# Mutating a minibinder against a bacterial pyrophosphokinase

A tryptophan near the end of a helix is the landmark of this site on 2-amino-4-hydroxy-6-hydroxymethyldihydropteridine pyrophosphokinase, a bacterial enzyme of folate synthesis. Leucines and a glutamine share its helix, a loop follows, and a neighboring helix carries several arginines.

Target sequence: MDVDTVSRPADFSRRAVALGIGSNLGSRIDHMRTAARRLERSLLAEVRYSRVYETRPARGLEQPPYLNACCVGWTRNEPESLLDSLKQLEWLAGRDPHAPRFASRPLDLDILLYASEVVATPRLTIPHASLPERAFVLVPLAEIAGGWEHPGLGRSIGDLAADIDPTGVRVTSLAVRGGS

Starting 75-residue minibinder: SSLEEVKRKLRERLAEHMRRNPGFNIDLADLSDEEKRRWARDLMGFEDEEEIDQIVRFIRENGVADDEDLLRVLQ

Predicted structure:
């Protein structure tokens, strides 16, 4: 036995998860930073964050620009429990449950990937349906999860990001957590 | 409603919420008063402003840290 080798014990109760974090209402970066702190306290361990990007709303929608980032970490929550907890964080940030669809949001939290699982229920789709189609998700996610395989497509996040048109996704000097 | 009635309702609703959301534990001490009111109204289902005020005051006066701590203090 090599007494100088230290490895972290396997923890089979934890699952790797990737989340999207977005805001286009109020103090956008402050909403994202508050969410990150709450995620780290309650839901995720060993969290890493992408850079923060600014993106334009879809053509024909009159909304302020989004800030978007992604994170990866470890969770002990099952997918539906995680979804419920993320909705509570959105609610605490001031999300109006009666607002129309496509309304500006102080905070959006999305489950992008959950280990290698595929979930398809009325409430929850994992991998997230928008993941392979949206540069504002793929560009930041590839920074921190480029080697992660999309279980539905059999392609890495890095490969998906290399193929997508990044127009309209601009890196900022902002950070969700920590120093640059 | 009396404080004891509010506490009874809160204990029941909090226990149910925690059963439905295992592993989630809101840091109540980190919430502003406005966020505590929103939590009481939107997540715990209180509609009466006096009851909501009693809950916010109870959490603050008892130094309640989080959901698990609140459940213990309500017993």
């Amino acid at each position: 036995m090599d007494v100088d080798t230290v490895s972290r014990p396997a923890d089979f109760s934890r699952r790797a998860v990737a989340l999207g974090i977005g805001s286009n209402l109020g103090s956008r970066i402050d909403h994202m930073r508050t969410a990150a702190r709450r995620l780290e306290r309650s839901l995720l361990a060993e969290v890493r964050y992408s850079r923060v990007y600014e993106t334009r709303p879809a053509r024909g929608l009159e909304q302020p620009p989004y800030l978007n980032a992604c994170c990866v970490g470890w969770t002990r929550n099952e997918p539906e429990s995680l979804l419920d907890s993320l909705k509570q964080l959105e609610w605490l940030a001031g999300r109006d449950p009666h607002a129309p669809r496509f309304a500006s949001r102080p905070l959006d939290l999305d489950i992008l990937l959950y280990a290698s699982e595929v979930v398809a229920t009325p409430r929850l789709t994992i991998p997230h349906a928008s993941l392979p189609e949206r540069a504002f998700v793929l560009v930041p996610l590839a920074e921190i999860a480029g080697g992660w395989e999309h279980p539905g497509l059999g392609r890495s996040i890095g490969d998906l990001a290399a193929d997508i048109d990044p127009t309209g996704v601009r890196v900022t000097s902002l950070a969700v957590r920590g120093g640059s | 409603s009396s404080l004891e009635e509010v506490k009874r309702k809160l204990r029941e609703r909090l226990a149910e919420h925690m059963r439905r959301n295992p592993g989630f534990n809101i840091d109540l001490a980190d919430l502003s008063d406005e966020e505590k009111r929103r939590w009481a109204r939107d997540l715990m289902g209180f509609e009466d402003e006096e009851e909501i005020d009693q809950i916010v005051r109870f959490i603050r006066e008892n130094g309640v840290a989080d959901d698990e701590d609140l459940l213990r203090v309500l017993q």

All structures and binding changes here come from calculations on predicted interfaces, not from measurements. Each round mutates the current lead, the best binder so far.

1. F24I/I26M/L31F/R38N exchanges three hydrophobic residues in the loop between the binder's first two helices, along with an arginine in helix 2. The starting design has no reliable placement on the target, so their contacts are unknown. The variant is predicted to bind more weakly. It cannot be placed either, leaving no structural explanation.

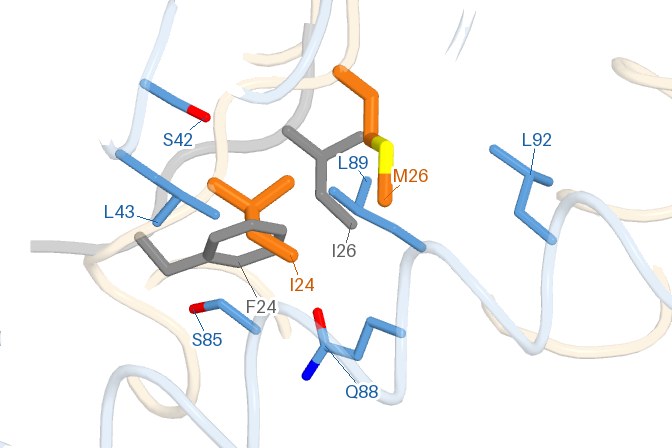
F24I and I26M near target L43, Q88, L89 and L92, with old side chains in gray, new ones in orange and target residues in blue. These views use one predicted model apiece and draw its polar contacts as dashes; the discussion ignores those that don't recur across predictions.

2. F24W/R38L enlarges the loop's aromatic residue and puts leucine in helix 2, again with no known contacts to go on. The calculation disfavors the pair. The binding mode remains unresolved, and neither mutation can be singled out.

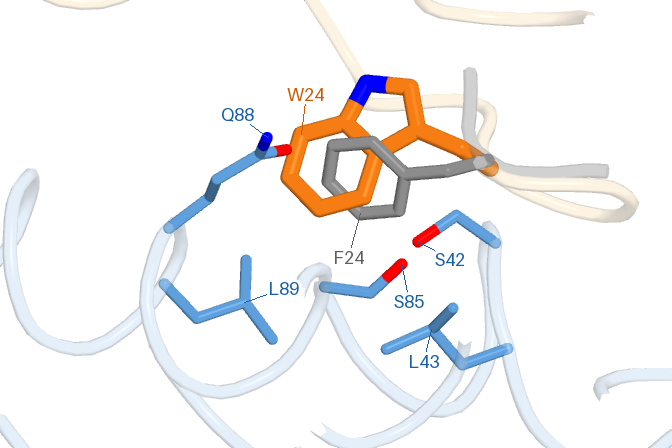
F24W beside target S42, L43, S85, Q88 and L89.

3. R20K/E35I keeps a positive charge in helix 1 and removes a negative one from helix 2, at positions with no assigned partners. The change is computed to be unfavorable. There is still no trustworthy complex to interpret, and the starting design stays.

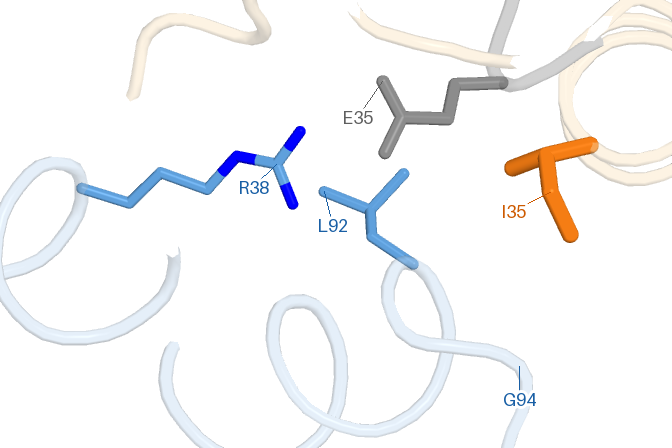
E35I with target R38, L92 and G94.

4. R38N alone replaces the long, charged helix 2 residue, whose contacts are unknown, with a short amide. It is predicted to bind much more tightly and becomes the current lead. A defined complex now appears, in which binder N38 rests against target L92 and hydrogen-bonds to its backbone. Asparagine probably suits the exposed backbone at this helix end. The same mutation was present in round 1, where the accompanying loop changes apparently cancelled its benefit.

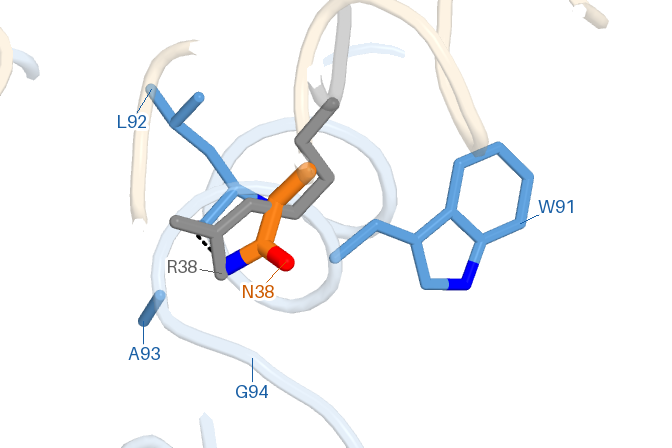
R38N beside target W91, L92, A93 and G94.

5. D27E adds a methylene to a loop aspartate that lies against target R41. The calculation strongly disfavors it, and the binder loses its well-defined position. The charge is unchanged, and the contacts do not explain so large an effect.

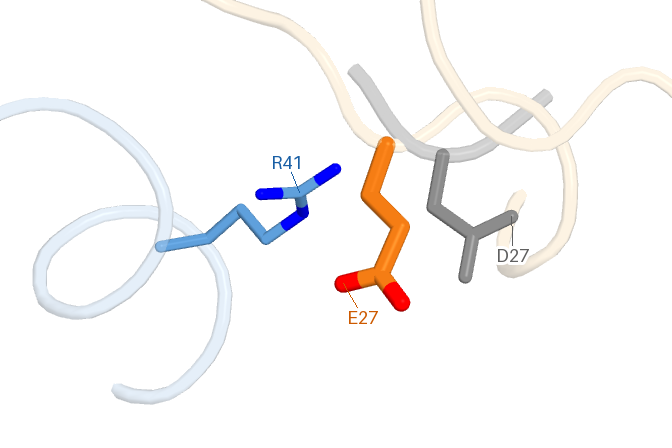
D27E next to target R41.

6. D30I puts a branched hydrocarbon in place of a loop aspartate that forms salt bridges with target R37 and R38. Predicted binding is much weaker, with no dependable pose. Isoleucine cannot pair with those arginines, so lost charge complementarity is the likely cause.

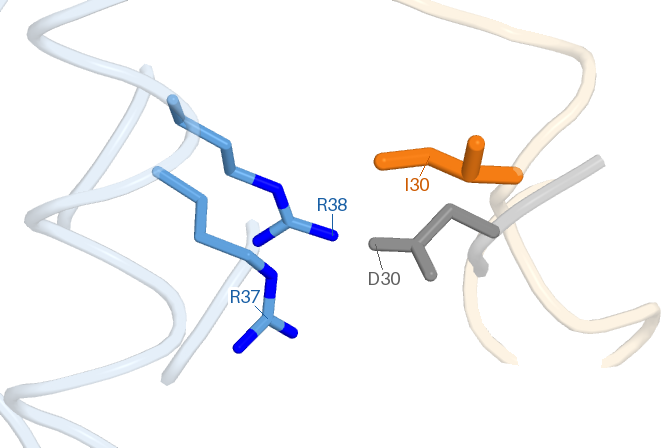
D30I with target R37 and R38.

7. N21F/D42N changes a loop asparagine that hydrogen-bonds to target Q88 and a helix 2 aspartate that touches target W91. The pair is favored by the calculation, and both are carried forward. Binder F21 lies against target D84 and Q88, while binder N42 contacts target W91 and P97 and hydrogen-bonds to the W91 backbone. Elsewhere, binder D27 gains a salt bridge to target R41, binder D30 a backbone hydrogen bond to target R38, and binder N38 a contact with target G94. Binder N25 gives up backbone hydrogen bonds to target R41 and S42. The ring's broader surface may help, as may an amide that can donate a hydrogen bond where aspartate cannot, but their shares cannot be separated.

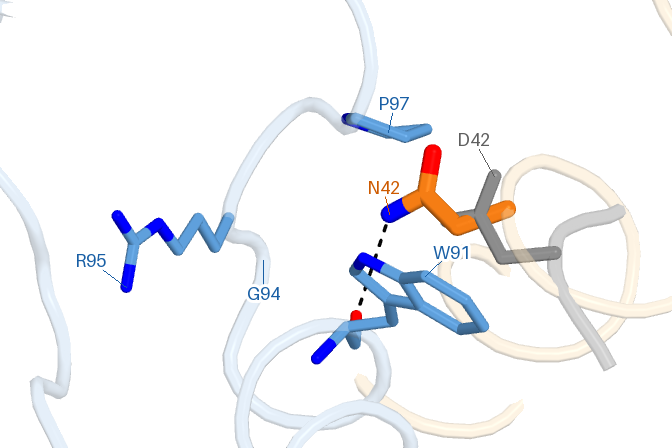
D42N among target W91, G94, R95 and P97.

8. S2T/I26V/D27E/L43T alters four binder residues. S2 has no persistent partner, I26 grazes target Q88 and L92, D27 pairs with target R41, and L43 in helix 2 sits against target Q88, W91 and L92. The variant is predicted to bind more weakly. Binder V26 meets target L92 and E27 keeps the salt bridge, but T43 reaches only target W91, and binder D30 loses its backbone hydrogen bond. Reduced packing by the smaller, polar threonine is a plausible cause, though it is not tested alone.

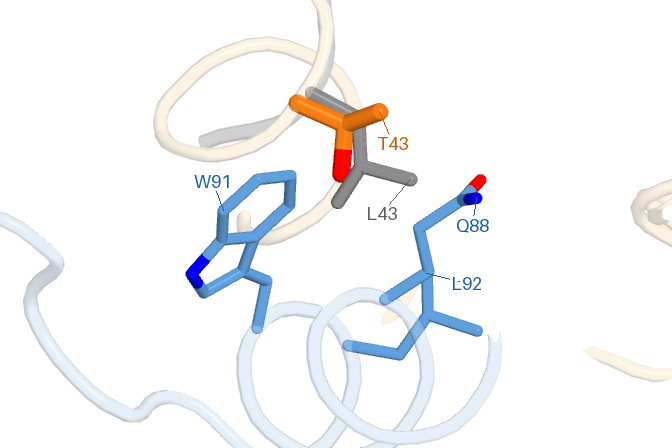
L43T facing target Q88, W91 and L92.

9. M18R introduces a charge at a helix 1 position that makes no lasting contact with the target. It is computed to be strongly unfavorable. The arginine finds no partner either, and binder F24 loses contact with target L43. The effect looks indirect: methionine may help support the binder's loop.

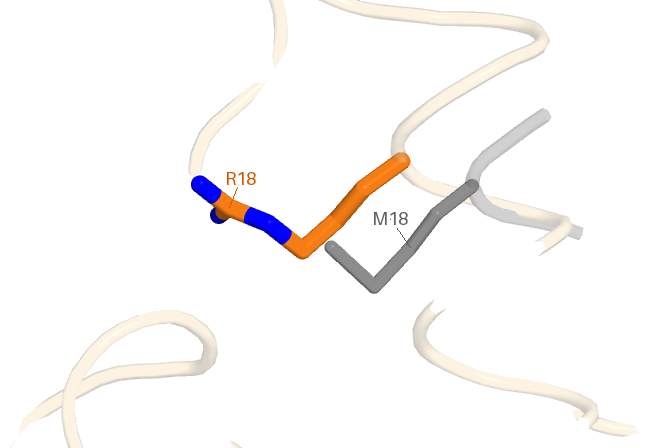
M18R in the binder, with no target residue near enough to be drawn.

10. F24A/E35L/N38L/N42D changes the loop and helix 2 together. Binder F24 nestles among target L43, S85, Q88 and L89, and binder E35 pairs with target R38. The two asparagines hydrogen-bond to the backbone of target L92 and W91. The calculation heavily disfavors the combination, and no reliable complex emerges. Removing a ring, a salt bridge and both amides probably costs too much, although the penalty cannot be apportioned.

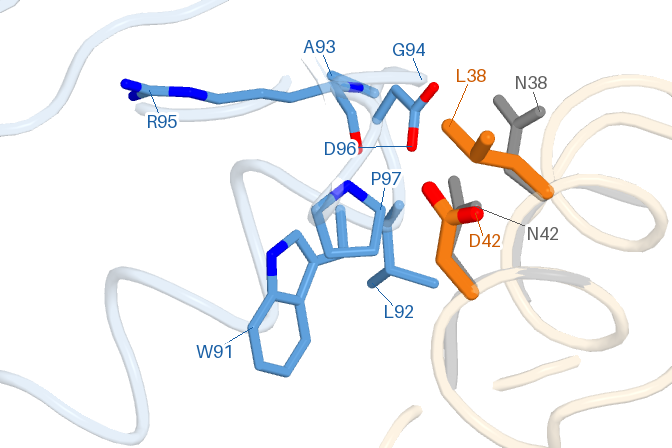
N38L and N42D, laid onto the earlier design's pose, along target residues W91 to P97.

11. L31M/N38G replaces two residues that touch target L92, a loop leucine and the asparagine that also contacts target G94. Binding is predicted to be much weaker, and the placement becomes uncertain. Glycine lacks the amide and can loosen a helix, which makes it a reasonable suspect, but the methionine may contribute.

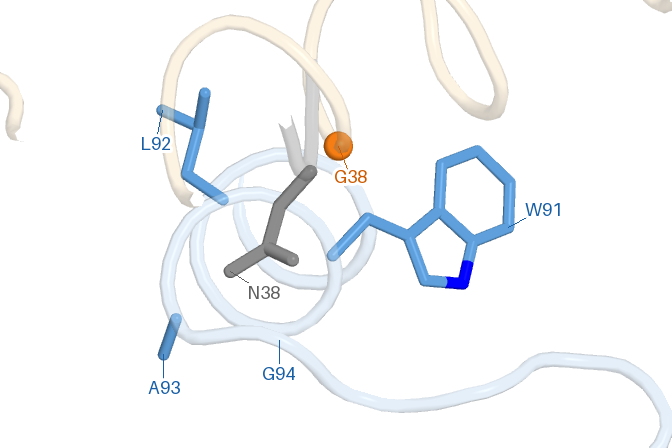
N38G near target W91, L92, A93 and G94.

12. F24Y/D27E adds a hydroxyl to the ring lodged by target L43 and L89 and lengthens the acid paired with target R41. Predicted binding is essentially unchanged, so the current lead stays. Binder Y24 keeps the ring's contacts and adds target S42, while E27 lies along target R41 with the salt bridge intact. Both seem to preserve the existing chemistry. Given round 5, tolerance of glutamate appears to depend on the surrounding sequence.

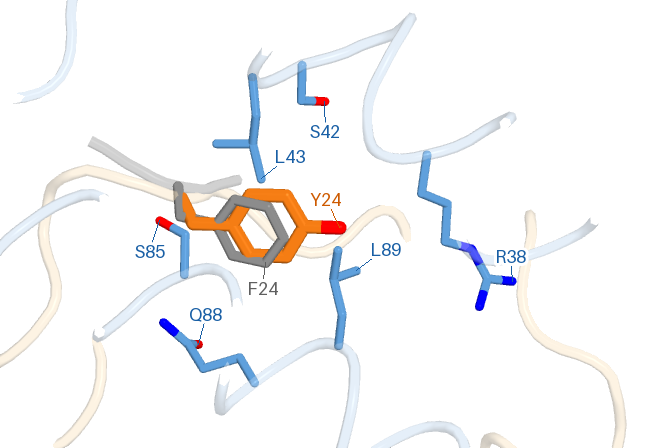
F24Y among target R38, S42, L43, S85, Q88 and L89.

13. F24S/N38Y shrinks the ring that sits between the target's two helices and puts a bulky aromatic where asparagine bonds to the target L92 backbone. The result is computed to be very unfavorable, with no settled binding mode. Serine presumably leaves hydrophobic surface uncovered, and tyrosine may be too long to reproduce the hydrogen bond.

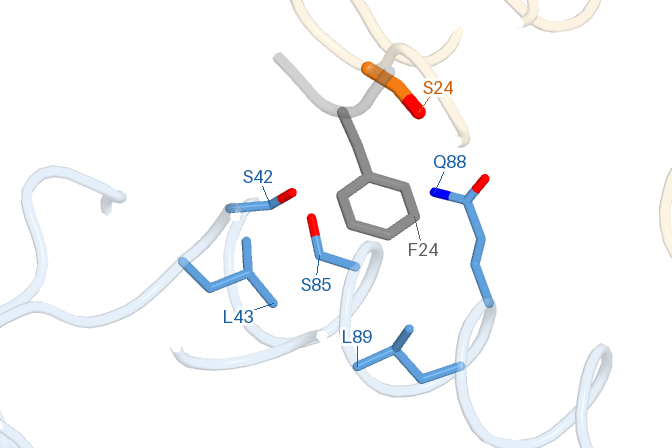
F24S, laid onto the earlier design's pose, with target S42, L43, S85, Q88 and L89.

14. F21E/F24Q/D30A/E35D makes polar residues of both phenylalanines that touch target Q88. It also removes the acid bridging target R37 and R38 and shortens the other acid paired with target R38. This variant is predicted to bind far more weakly and cannot be positioned reliably. Lost aromatic packing, lost salt bridges and repulsion between binder E21 and target D84 could all play a part.

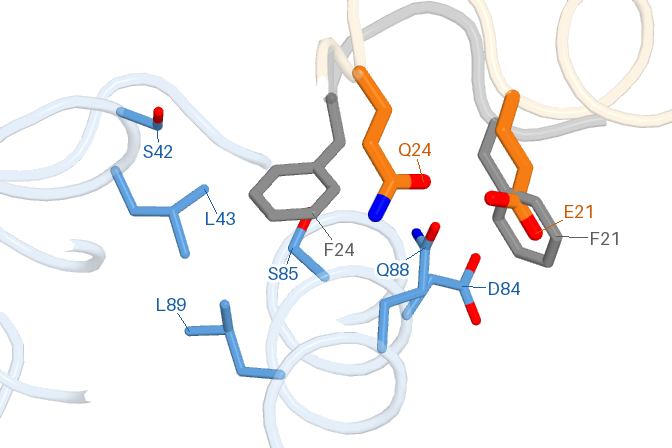
F24Q and F21E, laid onto the earlier design's pose, near target L43, D84, S85, Q88 and L89.

15. L43F enlarges the helix 2 leucine that meets target Q88, W91 and L92. The calculation strongly disfavors it and yields no convincing complex. A rigid ring may not fit here. Together with the threonine in round 8, this suggests that the position needs leucine's size and shape as well as its hydrophobicity.

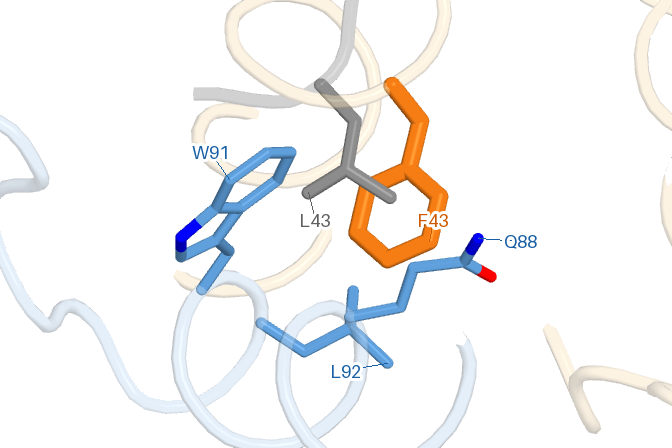
L43F facing target Q88, W91 and L92.

16. G23D/F24Y/I26V/D27E is confined to the binder's loop. G23 has no consistent partner, F24 sits between the target helices, I26 only brushes target Q88 and L92, and D27 pairs with target R41. The set is predicted to bind more tightly and becomes the current lead. Binder D23 hydrogen-bonds to target S81, Y24 trades contact with target L43 for S42, V26 settles against target L92, and E27 adds packing to its salt bridge. Since F24Y/D27E was neutral in round 12, the gain plausibly involves G23D, I26V or both, perhaps in concert with that pair.

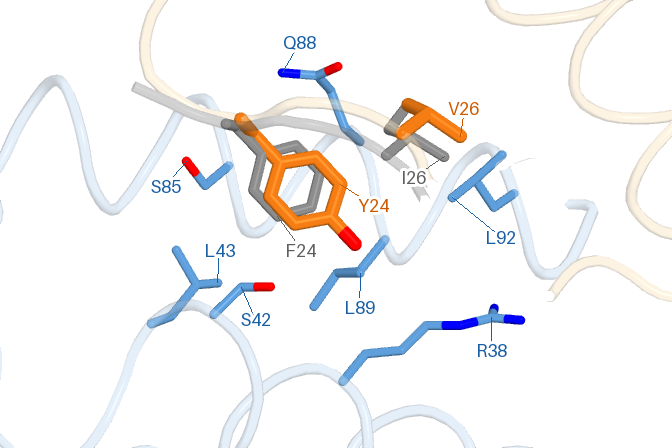
F24Y and I26V with target R38, S42, L43, S85, Q88, L89 and L92.

The best design overall comes from round 16. It carries N21F/G23D/F24Y/I26V/D27E/R38N/D42N, has a confidently modelled interface, and is predicted to bind much more tightly than the start.

Final sequence: SSLEEVKRKLRERLAEHMRRFPDYNVELADLSDEEKRNWARNLMGFEDEEEIDQIVRFIRENGVADDEDLLRVLQ

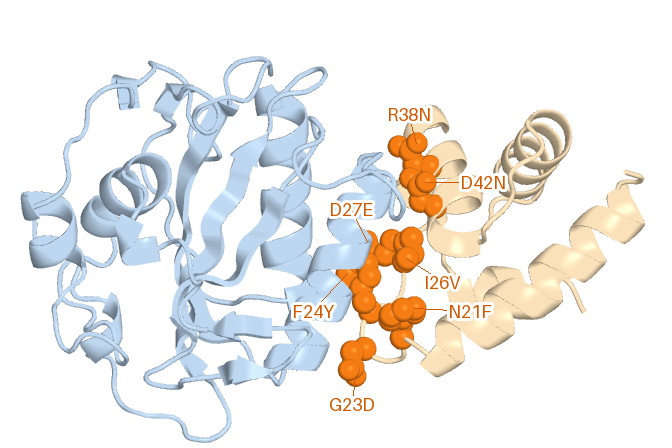
The whole final complex, with the target in pale blue, the binder in pale orange and side chains that differ from the start as orange spheres.

The predictions favor a binder that offers short amides to the target backbone where the tryptophan's helix ends. Binder N38, which hydrogen-bonds to target L92, has the clearest support, being the only gain traced to a single mutation. Binder N42 complements it, bonding to the backbone of target W91 and R95 in the final model.

Around target L92, they favor close hydrophobic packing from binder V26, L31, W39 and L43. Binder position 24 suits phenylalanine or tyrosine, set against target S85, Q88 and L89. Nearby, binder F21 covers target D84 and Q88, while binder H17 and D23 hydrogen-bond to target Q88 and S81 respectively, though none of these three is tested alone. Target R37, R38 and R41 are best met by acids at binder positions 27, 30 and 35, with the most direct evidence for D30.

The calculations argue against a hydrophobic replacement for binder D30, a ring in place of binder L43, and arginine at binder position 18, even though it makes no steady target contact. Less directly, they discourage giving up the ring at position 24 or the asparagine at 38.